# A nanobody against the PhiH1 repressor: substitutions at the interface

The target is the PhiH1 repressor from Halobacteriales.

Target sequence: MRHSASWQNLWDDRILEIASLDDDGVVSVGDLSNHDLIRTSRSTVSRRCKKLAEHGLFRRVAEGVYVITDEGRGYLEGEYDVDQGIWLDQNQAEDGPTGPDAGTEEANGA

Starting nanobody: QVQLQESGGGLVQAGGSLRLSCAASGSISEDAPMGWYRQAPGKQREFVAISLEGISAEAGSVKGRFTISRDNAKNTVYLQMNSLEPEDTAVYYCNVLEDDVYYWGQGTQVTVSA

Computed backbone of the complex, before any changes:
């Protein structure tokens, strides 16, 4: 189950899905704007891609060109909570901190 | 400082081929994204192709006709353009992203006559 954030709009999941199906995870704003499943303006597509990159689901690699991140794929599979910025399955280890929160960056991030 | 020099543009008939080259002077990382954009008169600049380490991608409008390749020993990226159409007429710009700075070439004119 995907854990959507309040900042998302209806095109975001379709954009991420299209990117995830590319062999290298690469999309461009131009190609997305011409995609059969994307029925909105090029300027809207551009804004959504920038928003996805701001939240770590895309990485911008050139003007108008993005690569889906591991976080973006995790979001699609219900494994990454983009609103909280955490991986859901990696924070529940049985041997987690029982005392002081040592190794905090490693223990909870990934 | 990075400077980019494009070459290989010109006039060609529809169905023809051209090969563009872009040589970077100065030091660039081998994994720095390098690519091609184009701008036709009265239109916005549009993505054509990108090369970054391990990945080559072309825009859907040119996929199957245009191929990007890269020679890191020469800091040069190439665009092989086959089956050219009048709609491909534009100024083609080389681009590199190095240390979060975009560098652009001056552009090379490609004109495809019917």
């Amino acid at each position: 189950m995907r854990h959507s954030a309040s900042w998302q709009n209806l095109w975001d999941d379709r954009i991420l899905e299209i990117a995830s199906l590319d062999d290298d995870g690469v999309v461009s704003v131009g190609d997305l704007s011409n995609h059969d499943l994307i029925r909105t303006s090029r300027s809207t597509v551009s804004r959504r891609c920038k928003k996805l990159a701001e939240h770590g689901l895309f990485r911008r690699v050139a003007e108008g060109v993005y690569v889906i991140t591991d976080e973006g794929r995790g979001y699609l599979e219900g494994e990454y909570d983009v609103d909280q910025g955490i991986w859901l399955d990696q924070n529940q280890a049985e041997d987690g901190p029982t005392g002081p929160d040592a190794g905090t960056e490693e223990a909870n991030g990934a | 400082q990075v400077q980019l020099q494009e070459s290989g543009g010109g006039l060609v008939q529809a169905g023809g081929s051209l090969r563009l080259s872009c040589a970077a002077s100065g030091s660039i990382s081998e994994d720095a994204p390098m690519g091609w954009y184009r701008q036709a008169p009265g239109k916005q600049r549009e993505f054509v192709a990108i090369s970054l380490e391990g990945i080559s991608a072309e825009a859907g409008s040119v996929k199957g006709r245009f191929t990007i390749s890269r020679d890191n020993a020469k800091n040069t990226v190439y665009l092989q353009m086959n089956s050219l159409e009048p709609e491909d007429t534009a100024v083609y710009y080389c681009n590199v992203l190095e240390d979060d700075v975009y560098y652009w070439g001056q552009g090379t004119q490609v004109t495809v006559s019917a």

Every structure and every effect of a sequence change described here is computed, inferred from how a structure prediction model rates the interface, and none is measured.

## 1. P33->L and L97->Y

This trial pairs P33->L in CDR1 with L97->Y in CDR3 (binder residues are numbered sequentially along the chain). In the parent sequence, here the starting nanobody, both residues make only marginal contact with target V61.

Following P33->L and L97->Y, binding to the target is predicted to be reduced. The modelled complex is too uncertain to show what either new side chain touches, and the pair cannot be separated. The parent sequence stays as it was.

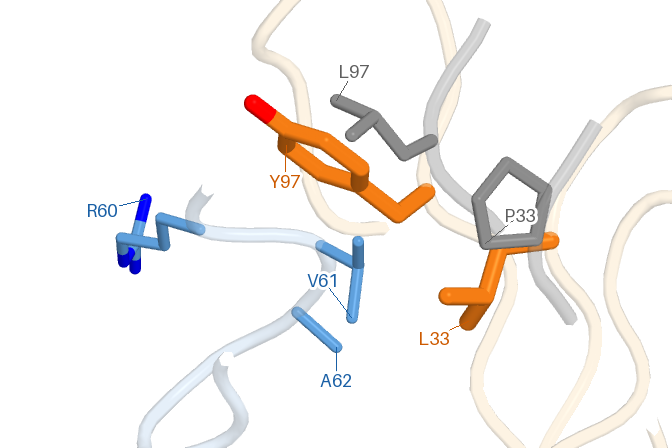
Close-up of P33->L and L97->Y near target R60, V61 and A62, with old side chains in gray, new ones in orange and target residues in blue. Only one of the repeated predictions is pictured each time, with dashes for its possible hydrogen bonds; the text goes by what most predictions agree on, which may be fewer bonds.

## 2. P33->Y

P33->Y is a single substitution in CDR1, where the proline lies at the edge of target V61 with little contact.

Modeling suggests that, upon P33->Y, the binder loses affinity for the target. Again the predicted placement is too unsure to read new contacts. Tyrosine is much bulkier than proline, so crowding is a possible reason. P33 is kept.

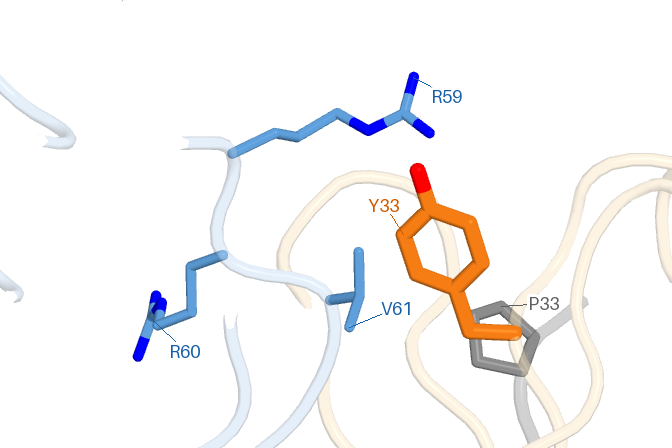
Close-up of P33->Y near target R59, R60 and V61.

## 3. I50->P and I55->V

Both substitutions are in CDR2. In the parent sequence, I50 packs against target V61, and I55 rests against target D24.

Together, I50->P and I55->V are expected to weaken binding greatly. The model no longer settles on a reliable arrangement, so the contacts cannot apportion the loss. Proline restricts the backbone and is smaller than isoleucine, which may make I50->P the more disruptive change. Neither substitution is carried forward.

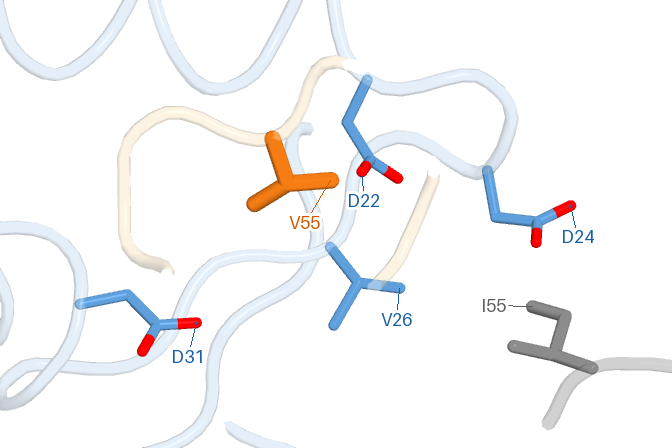
Close-up of I55->V, laid onto the earlier design's pose, near target D22, D24, V26 and D31.

## 4. L97->F

L97->F acts alone in CDR3, on the leucine that only grazes target V61.

The model suggests that L97->F leaves affinity for the target higher than before. F97 now packs on target R60, V61 and A62. The likely reason is that a larger aromatic side chain covers more of this patch than leucine does. F97 joins the parent sequence.

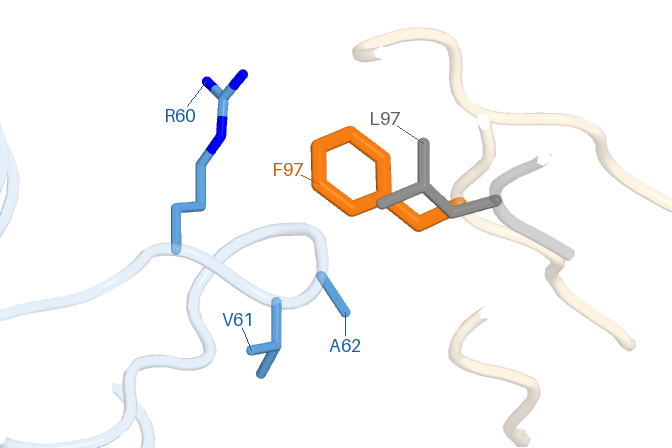
Close-up of L97->F near target R60, V61 and A62.

## 5. I50->V and N95->D

I50->V trims a CDR2 side chain that now packs on target V61 and V65. N95->D adds a negative charge in CDR3, where the asparagine makes slight contact with target A62.

I50->V with N95->D, within the binding region of the binder, strongly disfavors binding to the target in the model. No dependable pose remains from which to read contacts. Valine is smaller than isoleucine and may fill the site less well, but the new charge could also contribute. The parent sequence is unchanged.

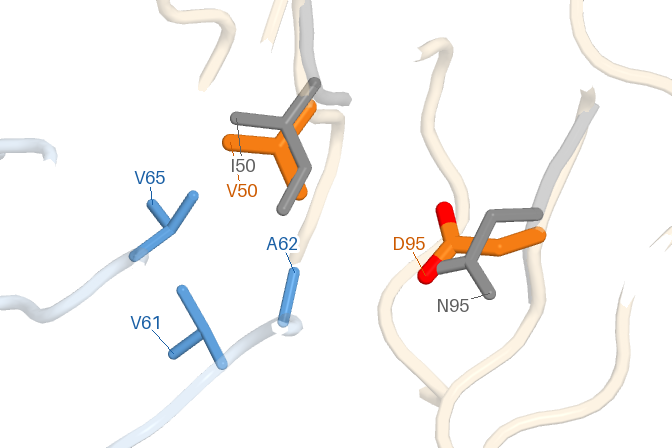
Close-up of I50->V and N95->D near target V61, A62 and V65.

## 6. L52->M and F97->M

Two methionines are introduced here. L52 in CDR2 packs on target V61, while F97 in CDR3 packs on target R60, V61 and A62.

For this binder, L52->M with F97->M is predicted to hinder binding. M52 still packs on V61, but M97 keeps only V61 and gives up R60 and A62. Losing the aromatic ring at position 97 is a plausible cause, though the pair is not separated. L52 and F97 both stay.

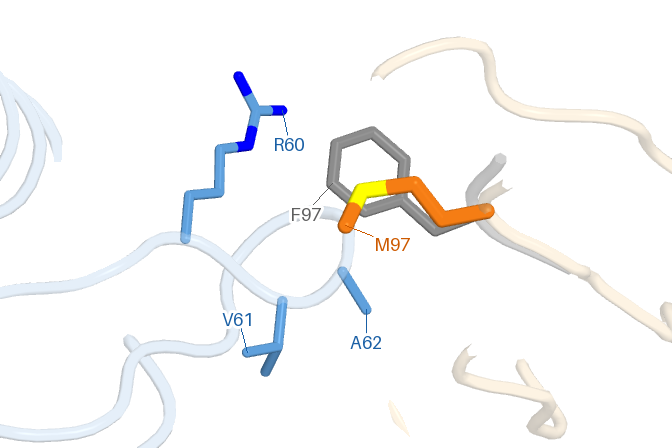
Close-up of F97->M near target R60, V61 and A62.

## 7. I50->V and Y102->N

I50->V returns with a different partner, Y102->N in CDR3. I50 packs on target V61 and V65. Y102 packs on target A62 and E63, and its side chain hydrogen-bonds to the backbone of E63.

Following I50->V and Y102->N, binding to the target is predicted to be greatly reduced. V50 keeps only faint contact with A62 and V65. N102 hydrogen-bonds to E63 and packs on it, but leaves A62. Less nonpolar contact from two smaller side chains may explain the drop. Neither substitution is kept.

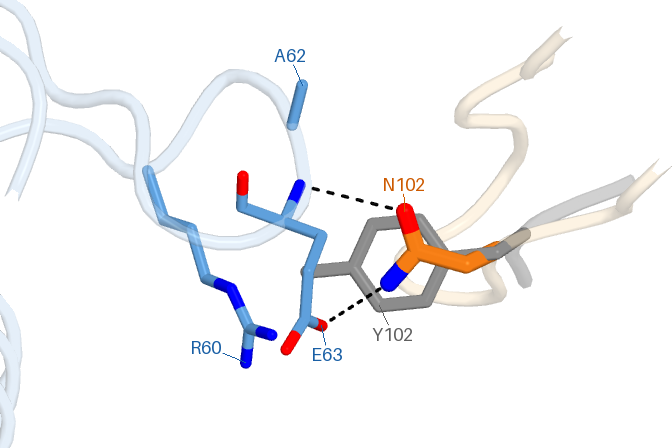
Close-up of Y102->N near target R60, A62 and E63.

## 8. F97->Y and Y102->F

These CDR3 substitutions add a hydroxyl at 97 and remove one at 102. F97 packs on target R60, V61 and A62; Y102 packs on A62 and E63 and bonds to the E63 backbone.

Modeling suggests that, upon F97->Y and Y102->F, the binder loses affinity for the target. Y97 keeps R60 and V61 but not A62. F102 packs on R60, A62 and E63, without the hydrogen bond. That lost polar contact may matter, although the two changes arrive together. The parent sequence stands.

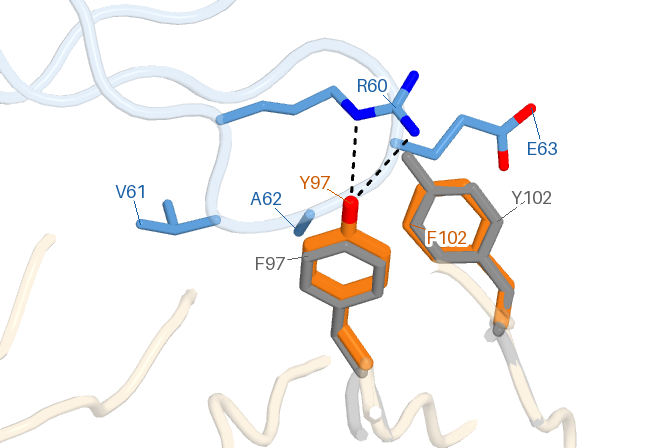
Close-up of F97->Y and Y102->F near target R60, V61, A62 and E63.

## 9. L52->F and A57->S

Both substitutions fall in CDR2. L52 packs on target V61, and A57 packs on target V26.

L52->F with A57->S is expected to improve binding. F52 reaches V26 as well as V61, while S57 stays against V26. Framework W104 loses its contact with E63. The broader aromatic side chain at 52 is the likelier source of the gain, but the serine's share is unknown. F52 and S57 both enter the parent sequence.

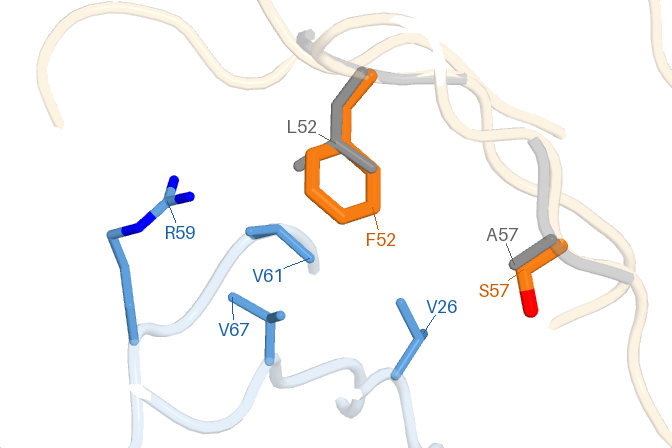
Close-up of L52->F and A57->S near target V26, R59, V61 and V67.

## 10. F52->W and A59->Y

F52->W enlarges the ring that packs on target V26 and V61. A59->Y places a large side chain at a CDR2 position that only brushes target D31.

The model suggests that F52->W and A59->Y leave affinity for the target much lower than before. Yet W52 adds V67, and Y59 packs on V26, V27, S28 and D31 with hydrogen bonds to D31 and the S28 backbone. Meanwhile I50 loses V65, and the G60 backbone loses its bond to D31. The added bulk may disturb these neighbors; the new contacts alone do not explain the result. F52 and A59 remain.

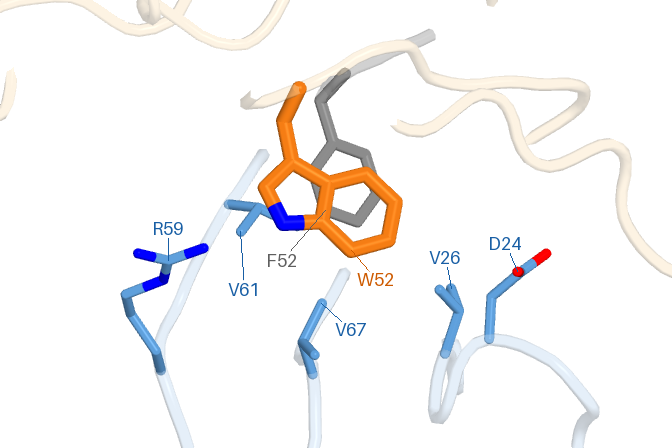
Close-up of F52->W near target D24, V26, R59, V61 and V67.

## 11. F52->Y and F97->D

F52->Y adds a hydroxyl in CDR2, where F52 packs on target V26 and V61. F97->D puts a charge in CDR3, where F97 now packs on V61.

F52->Y with F97->D, within the binding region of the binder, is predicted to disfavor binding to the target strongly. Y52 holds V26 and V61, and D97 forms a salt bridge with R60. However, I50 loses V61 and V65, and Y102 loses A62. The new charge probably does not repay the lost nonpolar packing. Neither substitution is carried forward.

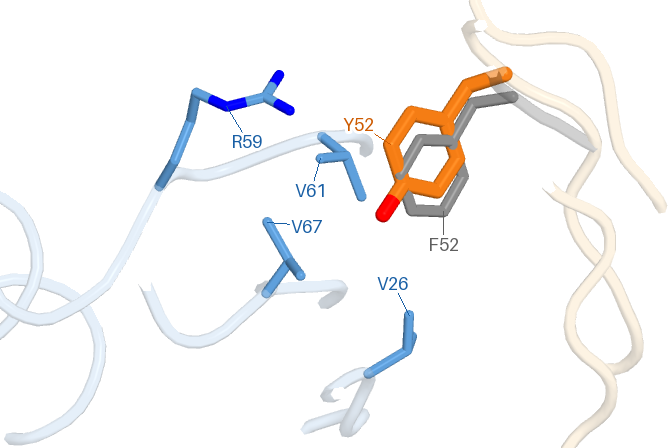
Close-up of F52->Y near target V26, R59, V61 and V67.

## 12. I55->N and Y102->W

I55->N makes a CDR2 residue that packs on target D24 polar. Y102->W alters a CDR3 residue that hydrogen-bonds to target R60 and the E63 backbone and packs on A62 and E63.

For this binder, I55->N with Y102->W is predicted to hinder binding severely. N55 still packs on D24, but W102 retains only A62, and F97 loses V61. The missing polar contacts at 102 are a reasonable suspect, with I55->N not excluded. Both original residues stay.

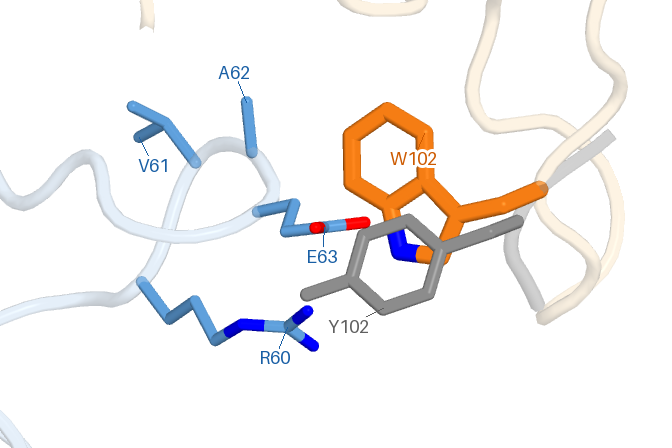
Close-up of Y102->W near target R60, V61, A62 and E63.

## 13. E58->Q and F97->Y

E58->Q removes a charge in CDR2, where E58 lies at the margin of target D31. F97->Y adds a hydroxyl to the CDR3 ring that packs on target V61.

Following E58->Q and F97->Y, binding to the target is predicted to be essentially unaltered. Q58 remains marginal. Y97 packs on R60, V61 and A62, while Y102 loses its bond to the E63 backbone, so gains and losses may offset. The parent sequence is retained.

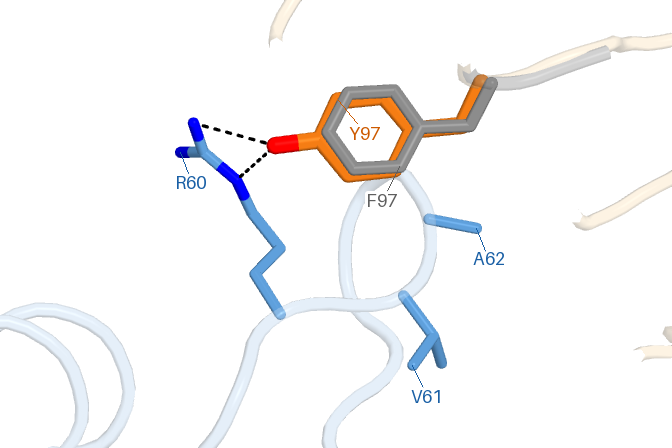
Close-up of F97->Y near target R60, V61 and A62.

## 14. D100->E

D100->E lengthens an acidic CDR3 side chain that has no lasting contact with the target.

Modeling suggests that, upon D100->E, the binder roughly retains its affinity for the target. E100 does form a salt bridge with target R60, but this brings no clear predicted benefit, and the contacts do not show why. D100 is kept.

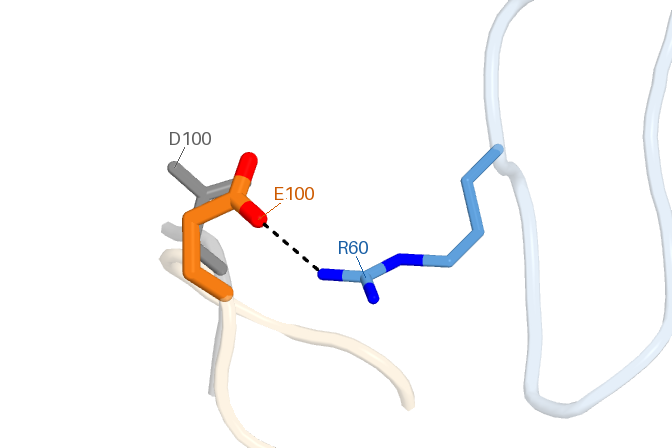
Close-up of D100->E near target R60.

## 15. F52->M and I55->L

Both CDR2 substitutions exchange one nonpolar side chain for another. F52 packs on target V26 and V61, and I55 on target D24.

F52->M with I55->L is expected to weaken binding greatly. M52 contacts V61 and V67 but leaves V26; L55 still packs on D24. New contacts appear elsewhere, including a hydrogen bond from Q44 to R42, without rescuing the prediction. Loss of the aromatic ring at 52 may be responsible. F52 and I55 remain.

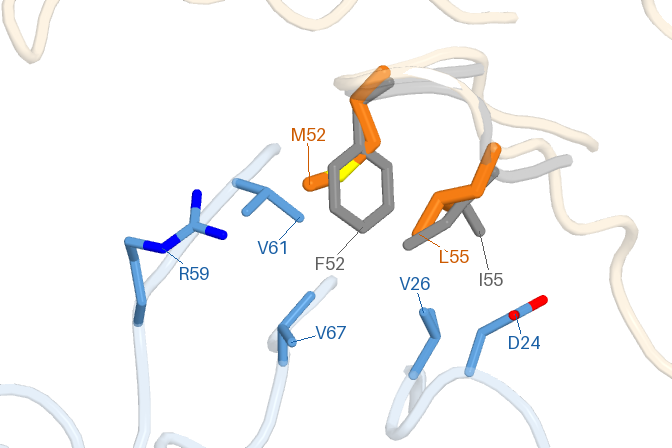
Close-up of F52->M and I55->L near target D24, V26, R59, V61 and V67.

## 16. V101->T and Y102->D

V101->T changes a CDR3 residue with no steady target contact. Y102->D replaces the tyrosine that hydrogen-bonds to target R60 and the E63 backbone and packs on A62 and E63.

The model suggests that V101->T and Y102->D leave affinity for the target higher than before. D102 forms a salt bridge with R60 while keeping A62, E63 and the bond to the E63 backbone. D100 also pairs with R60, and W104 packs on E63. Negative charge beside a positive arginine is the likely advantage; T101 still touches nothing steadily. Both substitutions are adopted.

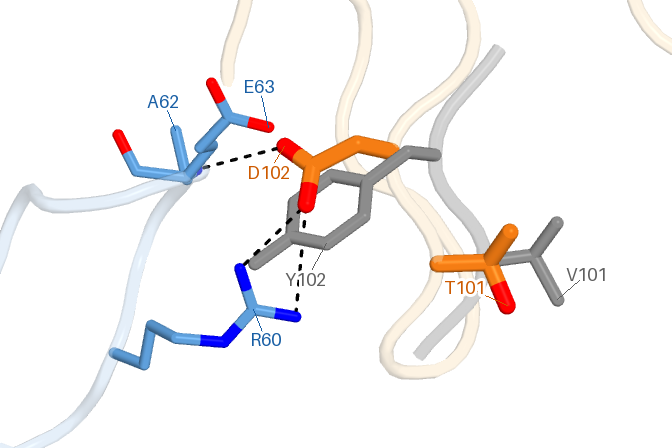
Close-up of V101->T and Y102->D near target R60, A62 and E63.

## The final design

The last parent sequence is the best overall, with predicted binding far stronger than that of the starting nanobody. It carries L52->F, A57->S, L97->F, V101->T and Y102->D.

Final nanobody: QVQLQESGGGLVQAGGSLRLSCAASGSISEDAPMGWYRQAPGKQREFVAISFEGISSEAGSVKGRFTISRDNAKNTVYLQMNSLEPEDTAVYYCNVFEDDTDYWGQGTQVTVSA

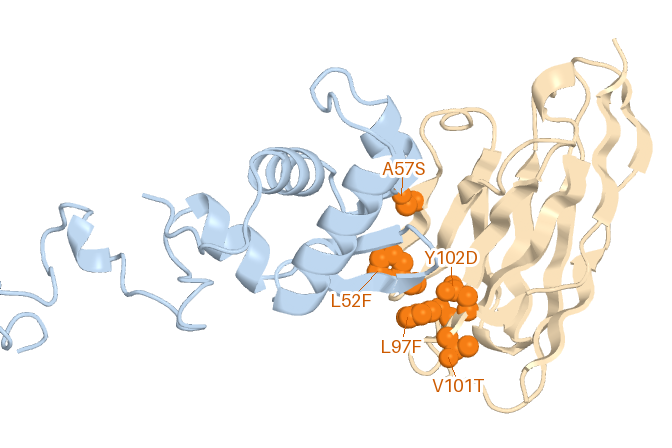
The whole final complex, with the target in pale blue, the binder in pale orange and the side chains that differ from the start as orange spheres.

## What this target wants from a binder

The predictions favor a nonpolar CDR2 surface against the target's valines. Position 52 does best with phenylalanine, which packs on V26, V61 and V67 in the final model. Methionine, tyrosine and tryptophan all appear in weaker combinations, though none is tested alone. I50 is best left as isoleucine: every combination containing valine or proline there is predicted to be much worse. I55, against D24, is also safest unchanged, with the same doubt about its partners.

In CDR3, position 97 favors an aromatic ring over R60, V61 and A62. Phenylalanine is the clearest choice, and tyrosine may be tolerated; methionine and aspartate fare worse in combination. Position 102 favors aspartate, which can pair with R60 and still reach the E63 backbone. Asparagine, phenylalanine and tryptophan there all accompany predicted losses. Acidity helps by location, not everywhere: the aspartate at 97 also reaches R60, yet its combination is much weaker.

P33 is best kept, since tyrosine alone is predicted to weaken binding. The framework contacts of Y37 and R45 with E63 persist in the final model and merit preserving, though neither residue is tested. Above all, avoid trading nonpolar packing for a new polar contact, or adding bulk merely to touch more of the target.